The target was a LytTr DNA-binding domain-containing protein from Mucilaginibacter.

Target sequence: MKQLLNFGTDFSLGAEPDNKKIRLVIYKKDLELVCRKTTLMEIKRFLDSTEEKLFKGRLQLLKDHDHILIKAKNEVAGITTRQALYNYLASVS

Starting nanobody (VHH), numbered sequentially along the chain: QVQLVESGGGLVQVGGSLRLSCVVSGSVRSILLIGWYRQAPGKRREMVADILPNRRRDYAGSVKGRFTISRDNAKKTSYLQMNNVKPEDTGVYYCRLRSDNEYWGQGTQVTVSS

The two are predicted to dock like this:
Amino acid sequence: MKQLLNFGTDFSLGAEPDNKKIRLVIYKKDLELVCRKTTLMEIKRFLDSTEEKLFKGRLQLLKDHDHILIKAKNEVAGITTRQALYNYLASVS
Amino acid sequence: QVQLVESGGGLVQVGGSLRLSCVVSGSVRSILLIGWYRQAPGKRREMVADILPNRRRDYAGSVKGRFTISRDNAKKTSYLQMNNVKPEDTGVYYCRLRSDNEYWGQGTQVTVSS
Repeated sequence: MKQLLNFGTDFSLGAEPDNKKIRLVIYKKDLELVCRKTTLMEIKRFLDSTEEKLFKGRLQLLKDHDHILIKAKNEVAGITTRQALYNYLASVS
Repeated sequence: QVQLVESGGGLVQVGGSLRLSCVVSGSVRSILLIGWYRQAPGKRREMVADILPNRRRDYAGSVKGRFTISRDNAKKTSYLQMNNVKPEDTGVYYCRLRSDNEYWGQGTQVTVSS
């Protein structure tokens, strides 16, 4: 089973290789809800920047003080630390 | 409607201890984070400690080993135990709750004196 980042909610985040990109997936109760193709560099740039929001579609990452809020289809899927998100993405790269 | 009420602030001597409480009233459907922030005069409000749904506790580096966050779900209360306090701990301490919405308390003053 692939490693997932669990939020302690009904949702989790997965990341899978997709050619030269990665496919971020939000699962709800183990079913894929939304996905988004990106690169590790794009995510890392966001985490290191002052930008408050990444992505404009159905999967969004938002800065919430010292944390990252994850939204899927207008639902708040979860919240995690910058460190936990970074460590997860590093582990699947 | 959701309300957060802090208590337990006050004057404390350097090296002393103080316990802050935050009582949550009203109905909150899903708590994603409950935590404590502080703001010193002339500084930005900063995170002190919080609890995430996976029960992970995070602390600011300046308070690690001295402060402990906990919660009592039956009493709908979060606590911040402040030990070995320093002058730089002086400030207004705010309780924060994140669900689909964000809620803040009104703050409680902590003043560390020599």

All structures, and all judgments of whether a change strengthened, weakened or preserved binding, came from computation rather than measurement.

The first step, R96->S in the binder's CDR3, made predicted binding weaker. The arginine had formed a salt bridge with target D64 and rested against target H65, whereas the serine variant could not be placed on the target with confidence. Serine is short and uncharged, so it probably could supply neither interaction. The starting design remained the parent sequence.

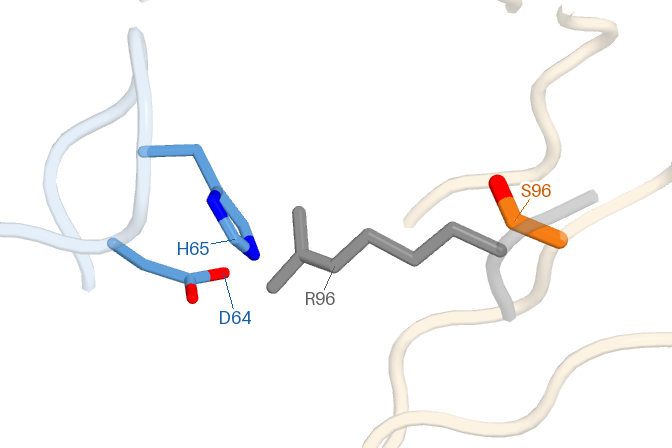
R96->S beside target D64 and H65, with the old side chain in gray, the new one in orange and target residues in blue. Dashes in these pictures mark polar contacts in a single prediction; only those that persist from model to model count as bonds in the text.

Predicted binding was also weaker after D50->Y in CDR2, and the change was dropped. The aspartate had been hydrogen-bonded to target H67; with tyrosine, no reliable arrangement of the complex emerged. A small carboxylate is a good partner for a histidine ring, and the much longer tyrosine was unlikely to put its hydroxyl in the same place.

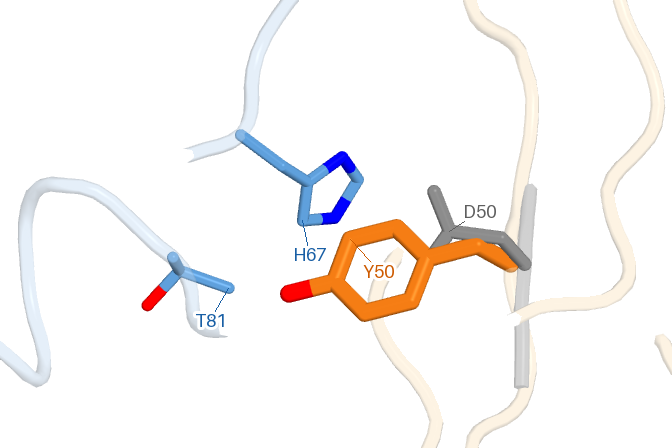
D50->Y near target H67 and T81, with the variant superimposed on the earlier design's pose.

R56->S, also in CDR2, left predicted binding about the same. The arginine had only grazed target T81, and the serine made no consistent contact. The long, charged side chain seemed to contribute little at this edge of the interface, and the parent sequence was retained.

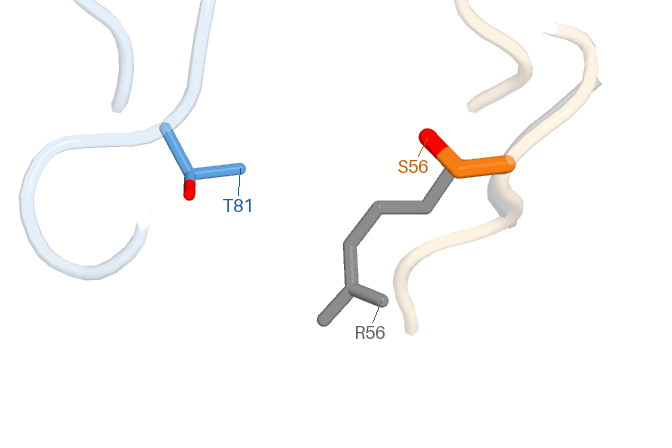
R56->S shown with target T81.

The paired CDR2 changes D50->L/P53->Y weakened predicted binding and were set aside. In the parent sequence, D50 bonded to target H67 and P53 lay against target G8, but the variant's position was uncertain. Leucine cannot make that hydrogen bond, and tyrosine may have been too large for a close approach to the target's glycine. This step could not separate the two effects.

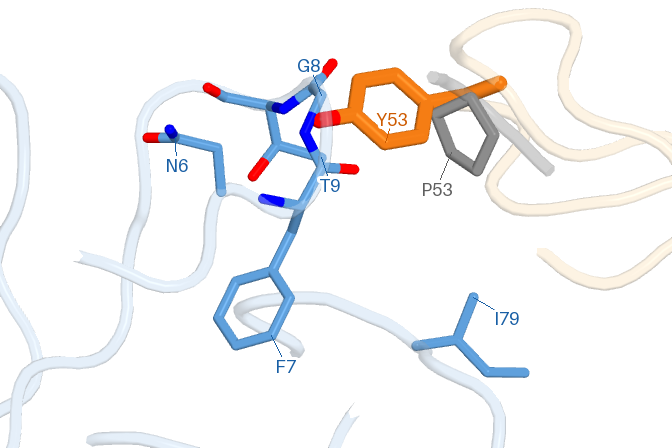
P53->Y among target N6, F7, G8, T9 and I79, with the variant overlaid on the earlier design's pose.

With R56->L/D100->Q, in CDR2 and CDR3 respectively, predicted binding was stronger, and the variant became the parent sequence. L56 made only glancing contact with target T81, as the arginine had. D100 had scarcely reached target V76, whereas Q100 lay against it and hydrogen-bonded to its backbone. Binder L33 and L52 also gained contact with target I79. A longer, neutral amide plausibly suited the valine's surroundings better than a carboxylate, but because the changes came together, neither could be credited alone.

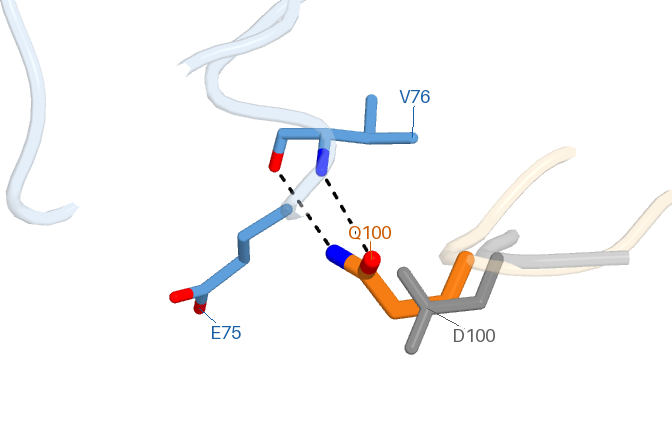
D100->Q beside target E75 and V76.

In CDR1, L33->F gave weaker predicted binding and was not kept. The leucine had touched both H67 and I79 of the target, while the phenylalanine retained only I79. Both side chains are hydrophobic, so the likely difference was shape, with the rigid ring fitting this spot less well than the smaller, branched leucine.

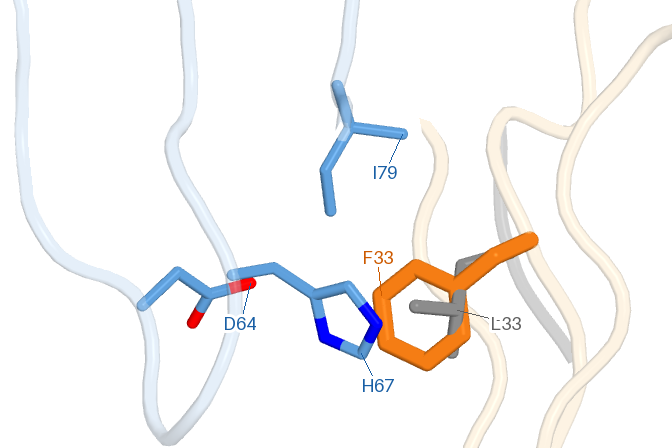
L33->F with target D64, H67 and I79.

R55->G made no appreciable difference to predicted binding. Neither residue at this CDR2 position held a steady contact with the target, which probably explains why the whole side chain could be removed. The parent sequence stayed as it was.

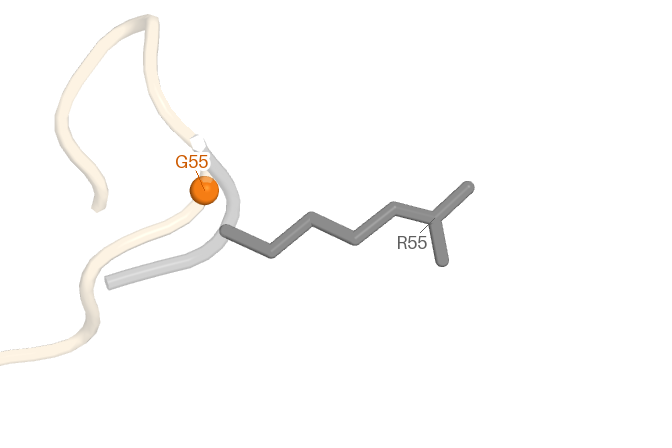
R55->G, with no target residue near enough to be drawn.

The next step, L52->H in CDR2, led to weaker predicted binding. Histidine sat against target I79 just as leucine had, and binder N54 even gained contact with target G8, so the contacts alone did not explain the loss. A polar imidazole may simply have been a poorer partner for isoleucine than an aliphatic side chain. L52 was retained.

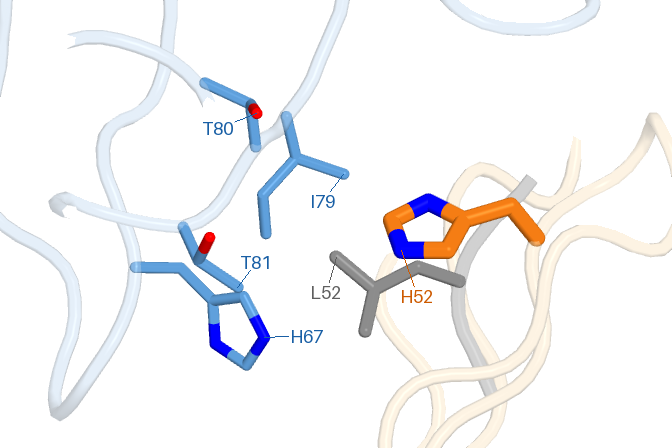
L52->H near target H67, I79, T80 and T81.

Predicted binding became far weaker with R98->I in CDR3, and the arginine stayed. R98 leaned on target L69 in the parent sequence and had formed a salt bridge with target D64 in the starting design. The isoleucine variant yielded no dependable model of the complex. Although a hydrophobic residue might seem a natural neighbor for leucine, the result suggested that arginine's reach, its charge or both were needed.

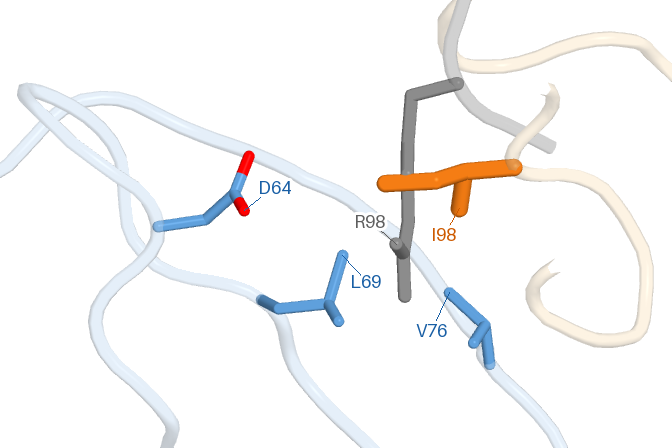
R98->I with target D64, L69 and V76.

P53->A in CDR2 strengthened predicted binding and was carried forward. Alanine kept the proline's contact with target G8, and the new interactions appeared next door: binder N54 settled against target F7 and made a backbone-to-backbone hydrogen bond with it. Proline restricts the main chain, so replacing it with another small residue may have let the binder's loop align with the target's.

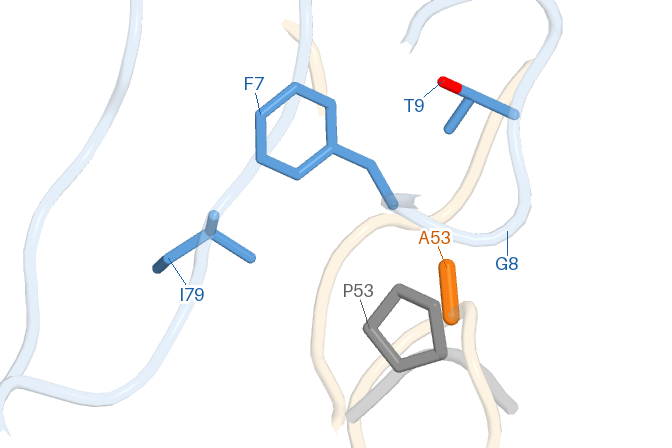
P53->A beside target F7, G8, T9 and I79.

On this new parent sequence, D50->F made predicted binding much weaker and was rejected. The hydrogen bond to target H67 disappeared, the phenylalanine lay against target I79, and the nanobody adopted a different pose. The hydrophobic contact was apparently no substitute for a polar bond that helped orient the binder.

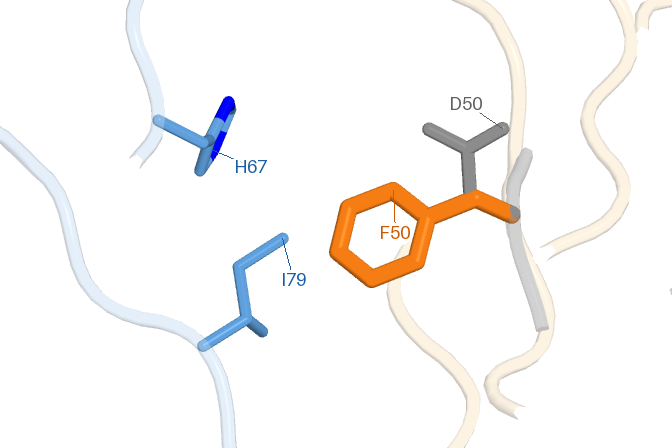
D50->F near target H67 and I79, with the old binder superimposed on the new pose.

R96->S was then tried again in the current background, where predicted binding was far weaker. As before, it removed the side chain that paired with target D64 and rested on target H65, and the binder could not be positioned reliably. The gains made elsewhere had evidently not made R96 dispensable, and it was kept.

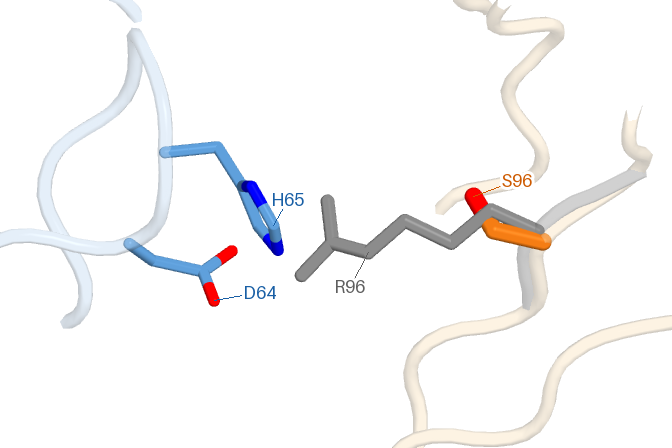
R96->S beside target D64 and H65, with the variant overlaid on the earlier design's pose.

Much weaker predicted binding followed D50->F/A53->P, and neither change was adopted. D50 had bonded to target H67 and A53 had touched target G8, while the variant had no trustworthy placement. Each change had been unfavorable in an earlier comparison, although their shares in this loss could not be told apart.

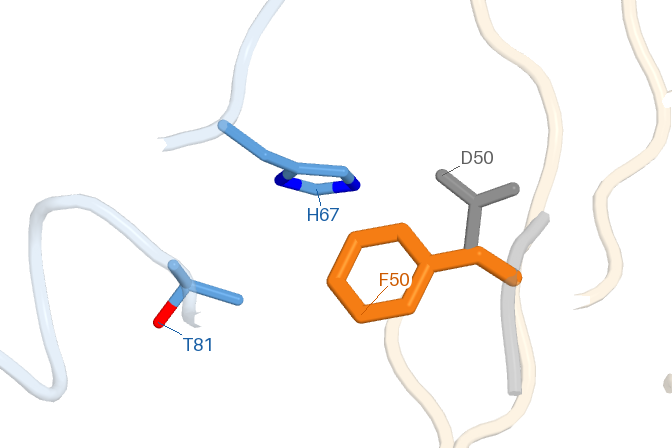
D50->F near target H67 and T81, with the variant placed on the earlier design's pose.

The CDR3 reversion Q100->D left predicted binding essentially unchanged. The aspartate lost the hydrogen bond to the backbone of target V76 and only brushed that residue, so the contacts suggested a cost that did not appear. The earlier gain from R56->L/D100->Q may have owed more to L56, or the glutamine may have mattered less once A53 was present. The parent sequence kept Q100.

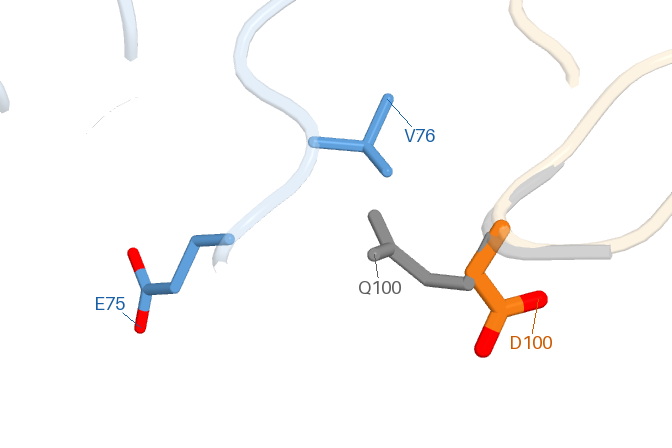
Q100->D beside target E75 and V76.

D50->L, now made alone, left predicted binding far weaker and was discarded. In place of the hydrogen bond to target H67, the leucine made only faint contact with that residue and target I79, and the pose changed. Leucine is much closer to aspartate in size than the aromatic replacements were, which pointed to loss of the carboxylate as their shared problem.

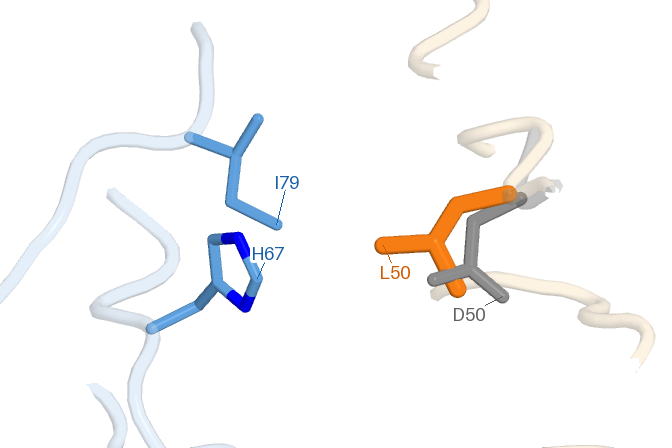
D50->L near target H67 and I79, with the old binder overlaid on the new pose.

After D58->L in CDR2, predicted binding was about level with that of the parent sequence, which was retained. The aspartate had contacted target H67 and T81; the leucine kept only T81, and binder L52 lost its contacts with target I79 and T80. Any benefit from removing the charge may have been offset by the poorer packing.

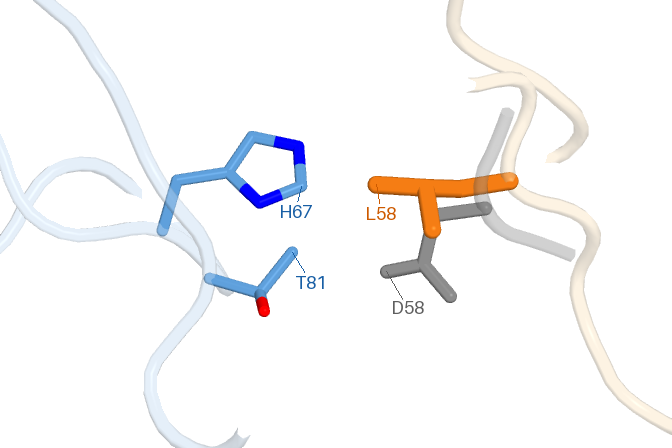
D58->L with target H67 and T81.

At the same position, D58->N made predicted binding far stronger and was adopted. Asparagine stayed against target H67 while giving up T81, and binder R98 gained contact with target I79. These modest shifts did not fully explain so large a gain. One reading, consistent with the leucine result, was that shedding a negative charge helped on a surface bearing target D64 and D66, provided that the side chain kept a similar shape and polarity beside the histidine.

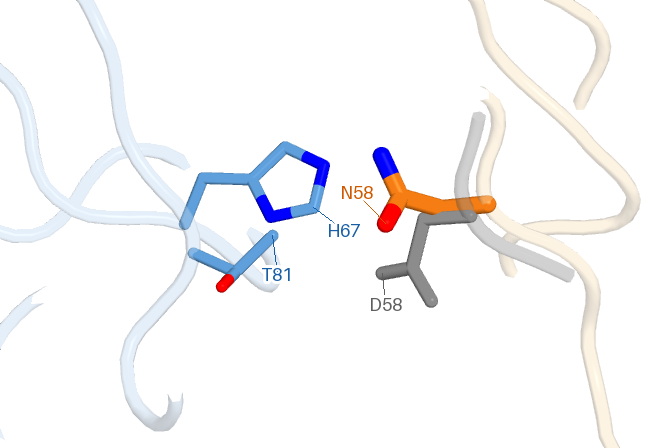
D58->N with target H67 and T81.

The best design overall carried R56->L/D100->Q, P53->A and D58->N. Its predicted binding was far stronger than that of the starting nanobody, and its interface was modelled with confidence.

Final sequence: QVQLVESGGGLVQVGGSLRLSCVVSGSVRSILLIGWYRQAPGKRREMVADILANRLRNYAGSVKGRFTISRDNAKKTSYLQMNNVKPEDTGVYYCRLRSQNEYWGQGTQVTVSS

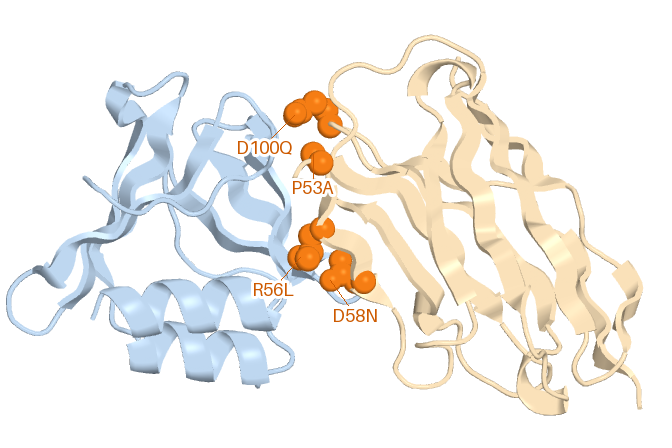
The whole final complex, with the target in pale blue, the binder in pale orange and the side chains that differ from the start as orange spheres.

Taken together, the predictions favored a binder with well-matched polar partners for target D64, H65 and H67. That meant arginines at binder positions 96 and 98, both salt-bridged to target D64 in the final model, an aspartate at 50 to hydrogen-bond with target H67, and a neutral asparagine at 58 beside the same histidine. Binder Y37, E102 and W104 also met target H65, but were never varied. Next to this polar center, target I79 was best served by leucines at binder positions 33 and 52. A small alanine at 53 suited the target loop around F7 and G8, apparently by letting binder N54 pair with its backbone. Positions 55, 56 and 100 were more tolerant, each accepting a single change with little effect. The predictions disfavored hydrophobic or aromatic residues at 50, shorter uncharged residues at 96 or 98, phenylalanine at 33, histidine at 52 and proline at 53.